User: A tyrosine on a strand of the target, a family 2 glycosyl transferase from Halovenus carboxidivorans, lies against the first helix of an 83-residue minibinder.

The target sequence is MIEWATAPVEWVDPESFIFVVLQQHVDEFAIDVKPRDRYGDAITVVRLDGMTDGAAETVLAARAHLSAEPLIVLFGDQYIQAPVRRVLEQTDADGTIATFNSTDPGYSYARTDNGRVTEVAEKEVISSNATAGLYYFERGTDFVEGAERMIEKNIRTNGLFYVCPVYNQLIEMGKRIEVFEVDEMWSLGDPTAVERFEQAEVR

The starting binder is QDESLEELIFFAQLFMKLLRELLENDDDDEEAMEELFREFFKFANDYKKENGVKVRIVLFIAETGDFPEFVMVFVFNTPKSRR

Modelled complex:
């Protein structure tokens, strides 16, 4: 048995990890108990009673853990290569969206004018700036307010409250949103991306 | 060794992919799940230690439509100081 598992606990901030999980995954796989058995108070579990109407609503369920501090929302169905740290350190925008060049109607899109996002659209090709699954908010409270406004207005795409359209609410609030182009992006639906990802696994 | 934000993002995406596979396969591979959480938490803690940034990581496992949706949110506790 390896003893190094106790060392991570000493350096873990008690508020570092919040798991927002469906009750069915708790019942089926004990996903809430297994992490707490090992890491104790470093993990907080928030249980959802049922499905949400989209990722924006899902993130909002953990609003008690969001603050005015910077926020990155990262989706697990894409892989991104880009100098993210450098871009985020250099930006003074209120929000920044990772993008790649595409016209595939399956993605979200950001229209820009003079380097500023004027509109985003989920699954509607309004530009060549397809959004990747990395969304930056300089202040997490801007995300909360924007998402709440979107939900109050019942603004949905294909029945769901997506994260990307929250930026339209921020734009209405007078916030400045920019884009940055990634070097590479792959989706989980691409078999060659899965093979590359498995080959890049680091121990 | 310098843990970068790009490496944290890479490992977060790998973690979410592997967790989805474990949950979808219905195997009783508890050891694989424990190792997956251990490896990710070790990496995330190393990132915070090397970069001097307190990061809260919020993992969302929810269903939207046909499949579990995996979203990870990074909340930085030092808004004006990121390296």
């Amino acid at each position: 048995m390896i003893e190094w598992a106790t060392a991570p606990v000493e350096w873990v901030d008690p508020e570092s990890f919040i798991f927002v999980v469906l009750q069915q995954h708790v019942d089926e796989f004990a996903i809430d108990v297994k992490p707490r058995d090992r890491y104790g108070d470093a993990i907080t579990v928030v249980r959802l009673d049922g499905m949400t109407d989209g990722a924006a609503e899902t993130v909002l369920a953990a609003r008690a853990h969001l603050s005015a501090e910077p926020l990155i929302v990262l989706f697990g169905d894409q892989y991104i290569q880009a100098p993210v740290r450098r871009v985020l350190e250099q930006t003074d925008a209120d929000g920044t969206i990772a993008t790649f060049n595409s016209t595939d109607p399956g993605y979200s899109y950001a229209r820009t004018d003079n380097g500023r996002v004027t509109e985003v659209a989920e699954k509607e090709v309004i530009s060549s700036n397809a959004t990747a699954g990395l969304y930056y908010f300089e202040r997490g409270t801007d995300f909360v307010e924007g998402a709440e406004r979107m939900i109050e207005k019942n603004i949905r795409t294909n029945g769901l409250f997506y994260v990307c359209p929250v930026y339209n609410q921020l734009i209405e609030m007078g916030k400045r949103i920019e884009v940055f182009e990634v070097d590479e992006m792959w989706s989980l639906g691409d078999p060659t991306a899965v093979e590359r990802f498995e080959q890049a696994e680091v121990r | 060794q310098d843990e970068s934000l790009e490496e944290l993002i890479f490992f977060a995406q790998l973690f979410m992919k592997l967790l989805r596979e474990l949950l979808e396969n219905d195997d009783d591979d508890e050891e694989a799940m424990e190792e997956l959480f251990r490896e990710f938490f070790k990496f995330a803690n190393d990132y915070k230690k090397e970069n001097g940034v307190k990061v809260r990581i919020v993992l969302f496992i929810a269903e939207t439509g046909d499949f579990p949706e995996f979203v990870m949110v990074f909340v930085f506790n030092t808004p004006k100081s990121r390296r």

How does the binder sit?

Expert: Its first helix covers target Leu74, Tyr79 and Val84, and its second covers target Phe17 and Phe19. Its strands pair with the target's, the first along Ser16 to Leu22 and the second along Pro70 to Gly76. All structures and binding effects described here are computed, not measured.

User: Can you tell me whether Glu6Asp/Val71Ile in the binder improves or worsens binding?

Expert: It improves predicted binding. On the first helix, Asp6 keeps glutamate's hydrogen bonds to the backbone of target Val84 and Arg85 and adds side-chain contact with Val84. On the second strand, Val71 touches target Phe75, while the longer Ile71 also reaches Ala55 and Val59, plausibly filling that hydrophobic space better. Either replacement could be responsible, and both carry forward into the best design so far.

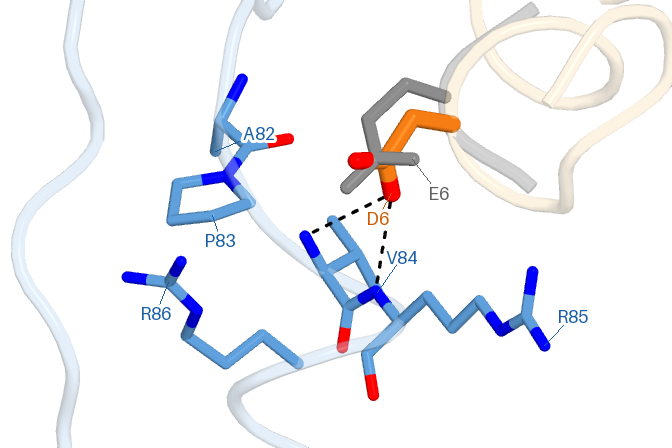
Glu6Asp beside target Pro83, Val84 and Arg85, with the old side chain gray, the new one orange and target residues blue. Each close-up shows one of several predicted models, with close polar atoms joined by dashes; the text follows the consensus of the predictions, so the two can differ.

User: Does Gln1Lys/Phe10His gain or lose affinity?

Expert: Neither; predicted affinity is about unchanged, so the pair is dropped. Gln1 grazes target Arg85, and Lys1 has no lasting partner. On the first helix, His10 trades phenylalanine's contact with target Phe197 and Glu201 for a hydrogen bond to Glu201, suggesting that the phenyl ring is dispensable.

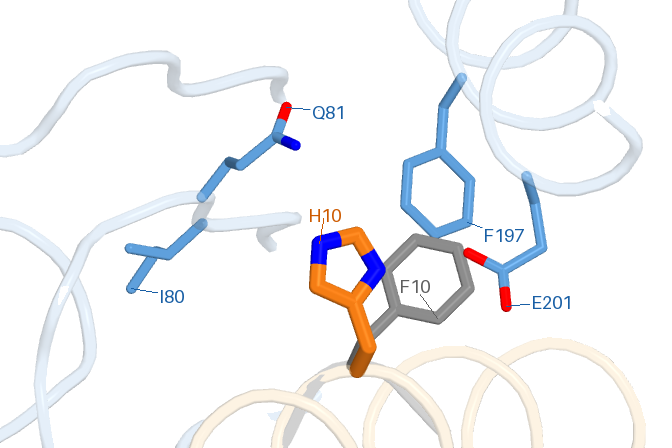
Phe10His near target Phe197 and Glu201.

User: Would Ile9Phe/Ile61Gln be a step backward?

Expert: Yes, modelled binding worsens, and neither is kept. Phe9 adds target Ile72 to isoleucine's partners Leu74, Val84 and Leu134, but nearby binder Asp6 loses its backbone hydrogen bonds. On the first strand, Gln61 gives up hydrophobic contact with target Val21 and Ile31 and hydrogen-bonds to His25. Crowding under the helix or polarity on the strand could be the cost.

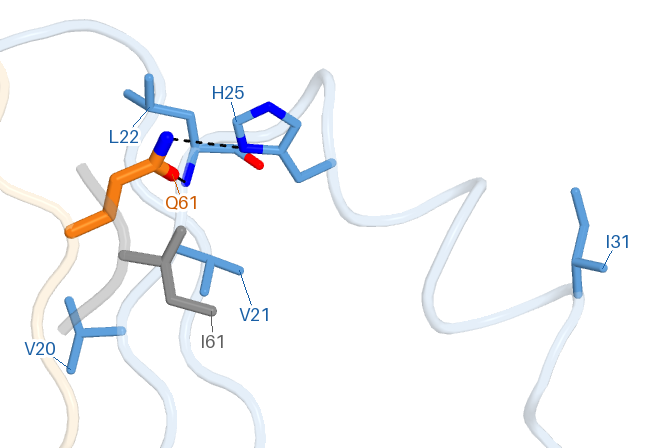
Ile61Gln among target Val21, Leu22, His25 and Ile31.

User: Could Val55Ser/Ile61Leu boost binding?

Expert: No, it is predicted to reduce binding sharply and is discarded. Binder position 55 only brushes target Ser16 either way. Leu61 loses contact with target Val21 and Ile31, along with the backbone hydrogen bond to Leu22. Both replacements remove beta-branched residues, which suit strands, so the first strand may pair less well.

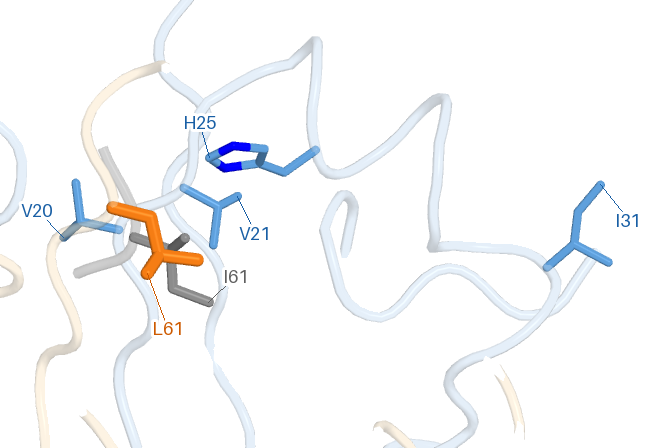
Ile61Leu near target Val20, Val21 and Ile31.

User: Would Phe10Glu/Ala62Ile help or hurt?

Expert: Neither, really, in the prediction, so the best design so far stands. Glu10 leaves target Phe197 and Glu201 to hydrogen-bond with Tyr79. On the first strand, Ile62 rests on target Thr58, which alanine hardly reaches. The new contacts may simply offset the lost ones.

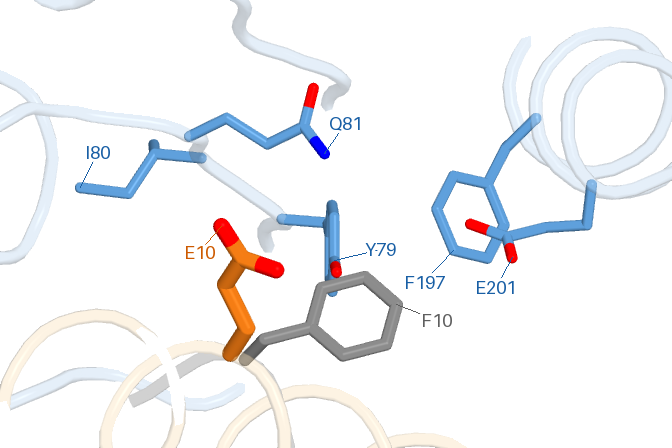
Phe10Glu with target Tyr79, Phe197 and Glu201.

User: Does Glu34Phe/Ala44Leu, on the second helix, improve or worsen binding?

Expert: It looks neutral in the model and is not adopted. Glu34 touches target Trp4 and hydrogen-bonds to the Ala5 backbone, whereas Phe34 lies against Arg38 and Tyr39. Leu44 loses alanine's contact with target Phe17, so the added bulk brings no evident benefit.

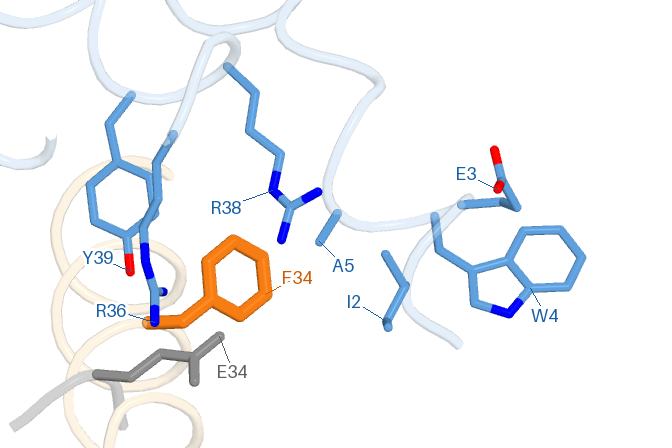
Glu34Phe near target Trp4, Ala5, Arg38 and Tyr39.

User: Tell me whether Leu23Phe/Val73Met gains or loses affinity.

Expert: Computed affinity holds about level, and the pair is left behind. On the first helix, Leu23 grazes target Phe29, while Phe23 settles against it and His25. On the second strand, Met73 keeps target Leu71 and Val73 but swaps Val59 for Leu66. This hydrophobic patch seems to tolerate a longer, flexible chain.

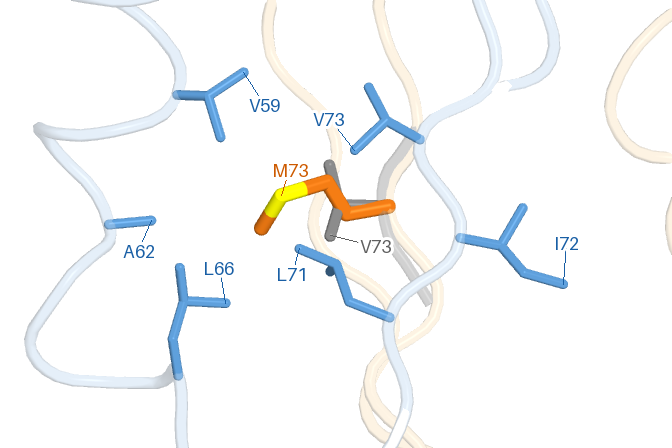
Val73Met among target Val59, Leu66, Leu71 and Val73.

User: Would Ser81Asn/Arg82Ser set the binder back?

Expert: No, the prediction is more like standing still, so nothing carries forward. Both original residues, in the binder's tail, only skim target Glu89. Asn81 does likewise and Ser82 has no steady partner, so there is probably little to lose.

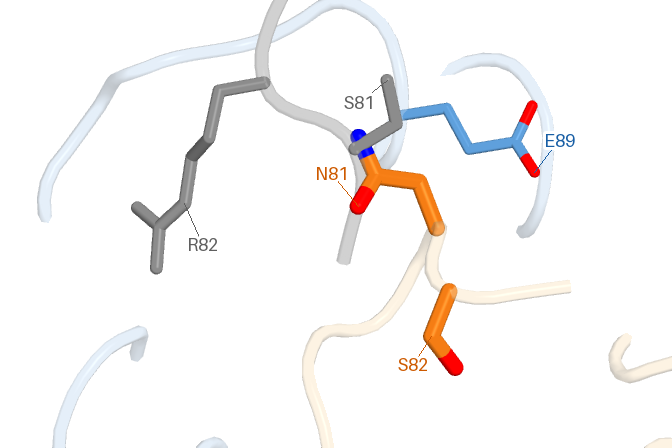
Ser81Asn/Arg82Ser near target Glu89, with the old binder laid onto the new pose.

User: Could Phe10Tyr/Ala62Met strengthen binding?

Expert: No, predicted binding stays about level, and both are set aside. Tyr10 loses contact with target Phe197 and Glu201, while Met62 reaches Thr58 as isoleucine does. Again, the aromatic contact at binder position 10 appears unnecessary.

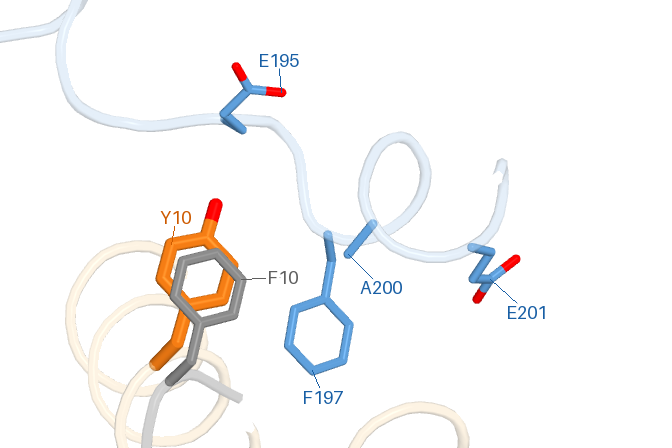
Phe10Tyr near target Phe197 and Glu201.

User: Would Asn51Glu/Val73Tyr help or hurt the interaction?

Expert: It hurts predicted binding badly and is dropped. On the second helix, Glu51 turns a glancing contact with target Arg85 into a salt bridge. Tyr73 leaves target Leu71 and Val73, keeps Val59, reaches Val20, Ala62 and Leu66, and pairs with the Ile18 backbone. The pose shifts, and binder Ile57 loses its backbone bond to target Ser16. Tyrosine may be too bulky and rigid for the original arrangement, though it is not tested alone.

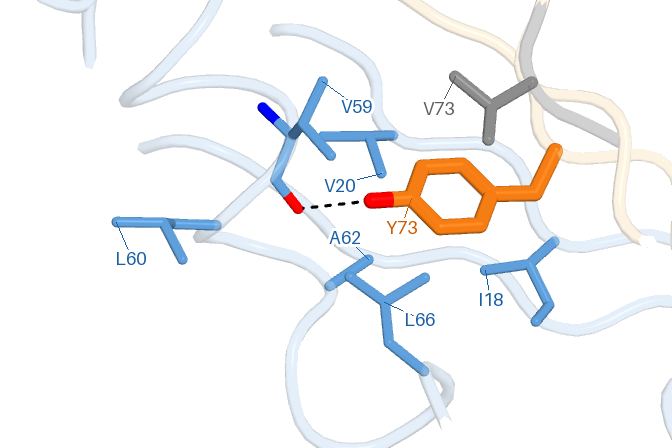
Val73Tyr among target Ile18, Val20, Val59 and Leu66, with the old binder laid onto the new pose.

User: Can you tell me whether Phe11Tyr/Asn45Ser improves or worsens binding?

Expert: Neither; it is predicted to be neutral and is not kept. Tyr11 loses phenylalanine's faint contact with target Glu201. On the second helix, Ser45 touches target Trp11 and hydrogen-bonds to its backbone, where asparagine only brushes past. Such a peripheral bond may gain little over bonding to water.

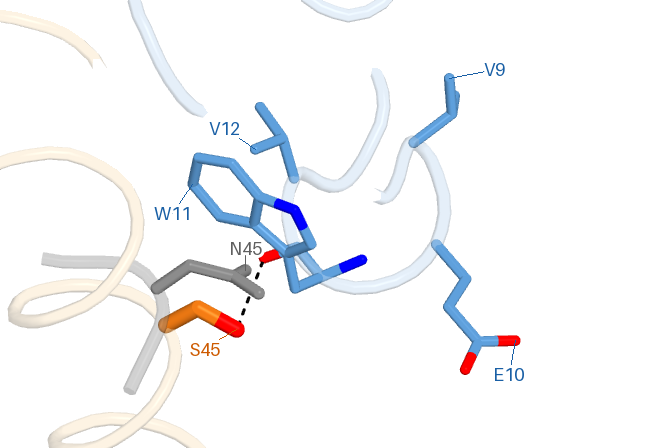
Asn45Ser beside target Glu10, Trp11 and Val12.

User: Does Phe41Asp/Met72Phe gain or lose affinity?

Expert: It loses a great deal of predicted affinity and is discarded. On the second helix, Phe41 lies against target Phe17 and Ile43; Asp41 keeps Ile43 and touches Tyr39 but loses Phe17. Phe72 preserves the backbone pairing with target Leu74 and adds side-chain contact, while binder Gln13 loses its contact with Leu74. A charge in a hydrophobic patch is a plausible cause, as is crowding of the first helix by the new ring.

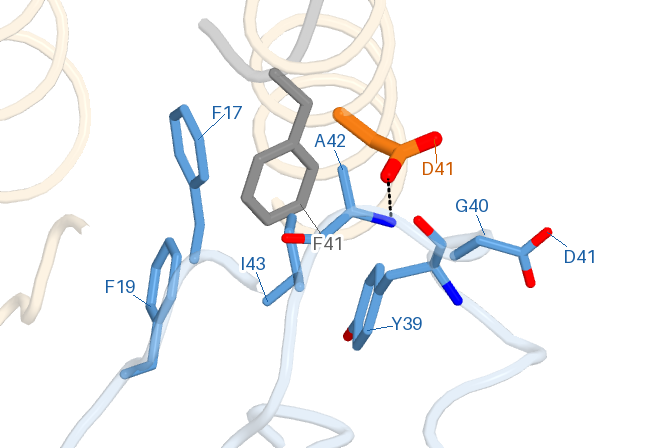
Phe41Asp near target Phe17, Phe19, Tyr39 and Ile43.

User: Would Glu7Thr/Asn45Thr be a step backward?

Expert: No, modelled binding hardly moves, and the best design so far stays. Thr7 gives up a salt bridge from the first helix to target Arg203, and Thr45 loses asparagine's light touch around Trp11. Neither contact seems to contribute much.

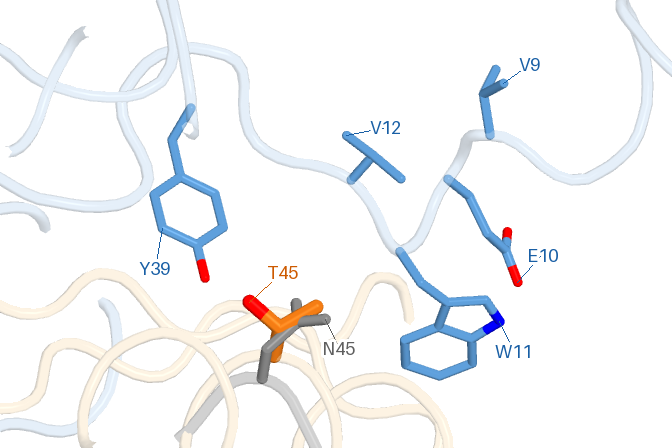
Asn45Thr near target Glu10, Trp11 and Val12.

User: Could Glu69Gln/Phe74Tyr boost binding?

Expert: No, the prediction is weaker binding, so neither is kept. On the second strand, Gln69 loses glutamate's contact with target Phe75 and only grazes Ala55. Tyr74 stays paired with and against target Ile72 but loses Leu74. Its hydroxyl may suit that hydrophobic surface poorly, although either replacement could matter.

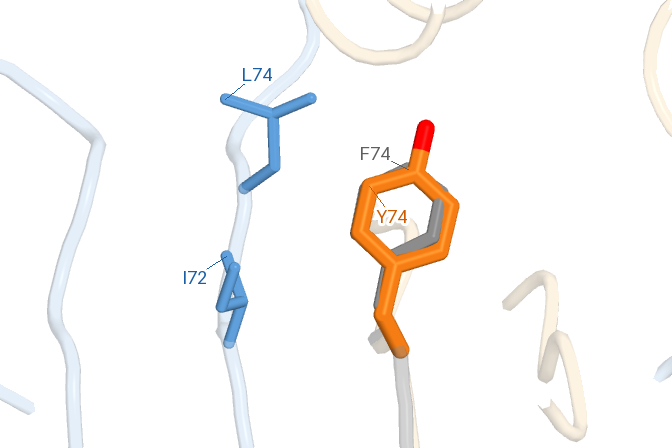
Phe74Tyr beside target Ile72 and Leu74.

User: Would Phe10Glu/Val73Leu help or hurt?

Expert: It helps predicted binding, and both join the best design so far. Glu10 exchanges target Phe197 and Glu201 for a hydrogen bond to Tyr79 and contact with Gln81. Leu73 keeps valine's partners, target Val59, Leu71 and Val73, and binder Val75 now reaches target Leu66. Since Phe10Glu is neutral alongside Ala62Ile, a snugger fit from leucine may be the difference, but no round isolates it.

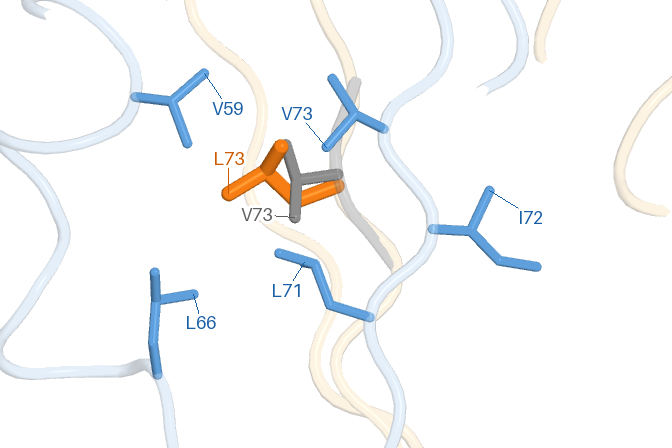
Val73Leu among target Val59, Leu66, Leu71 and Val73.

User: Does Gln1His/Val75Arg improve or worsen binding?

Expert: It worsens computed binding and is dropped. Binder position 1 has no steady partner either way. On the second strand, Arg75 trades contact with target Leu66 for a salt bridge to Glu69 and a hydrogen bond to the His65 backbone. Binder Arg56 loses its own bond to that backbone, so the new arginine may displace an existing interaction while sacrificing a hydrophobic one.

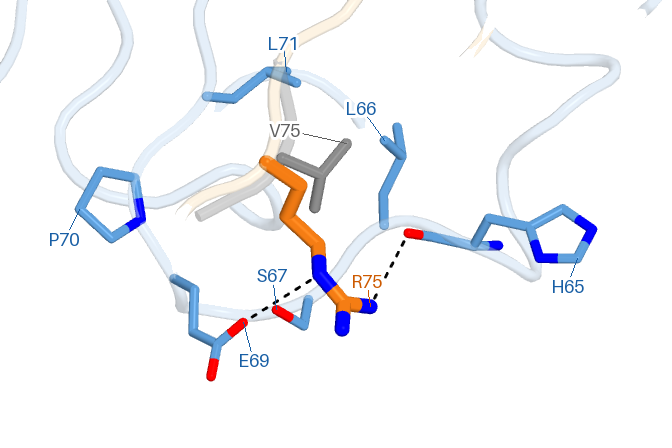
Val75Arg near target His65, Leu66 and Glu69.

User: Tell me whether Ala12Glu/Gln13Asn gains or loses affinity.

Expert: Predicted affinity falls steeply, and the pair is not adopted. On the first helix, Glu12 presses a charged side chain against target Leu74, which alanine scarcely touches. The shorter Asn13 keeps target Tyr79 and the hydrogen bond to the Ile80 backbone but loses Leu74, as does binder Met16. Poorer hydrophobic cover of that leucine may explain the loss.

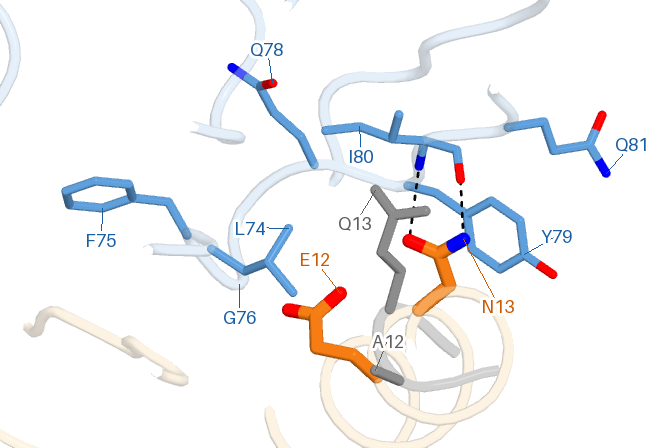
Ala12Glu/Gln13Asn near target Leu74, Tyr79 and Ile80.

User: Which design is best overall?

Expert: The one carrying Glu6Asp/Phe10Glu/Val71Ile/Val73Leu. It is predicted to bind far better than the start, with a confidently modelled interface.

Its sequence is QDESLDELIEFAQLFMKLLRELLENDDDDEEAMEELFREFFKFANDYKKENGVKVRIVLFIAETGDFPEFIMLFVFNTPKSRR

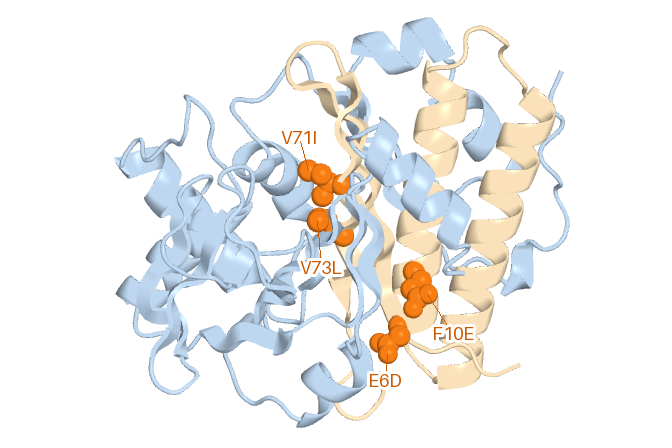
The whole final complex, with the target pale blue, the binder pale orange and side chains that differ from the start as orange spheres.

User: What does this target want from a binder?

Expert: The predictions favor backbone pairing along both target strands, backed by hydrophobic side chains of the right shape. On the binder's strands, that means beta-branched Ile61 against target Val21, Ile71 and Leu73 around target Val59, Phe74 over target Ile72 and Leu74, and Val75 against target Leu66.

On the first helix, they favor Ile9, Gln13 and Met16 covering target Leu74, with a small Ala12 nearby. Asp6 hydrogen-bonds to the target backbone at Val84 and Arg85, and Glu10 to target Tyr79, though position 10 tolerates varied side chains. On the second helix, aromatic Phe41 suits the patch around target Phe17.

Because replacements come in pairs, individual preferences remain inferences. The predictions argue against charges at binder positions 12, 41 and 75, tyrosine at 73 or 74, and glutamine or leucine at 61. New peripheral hydrogen bonds and salt bridges appear to offer little, especially when they cost hydrophobic contact or strand pairing.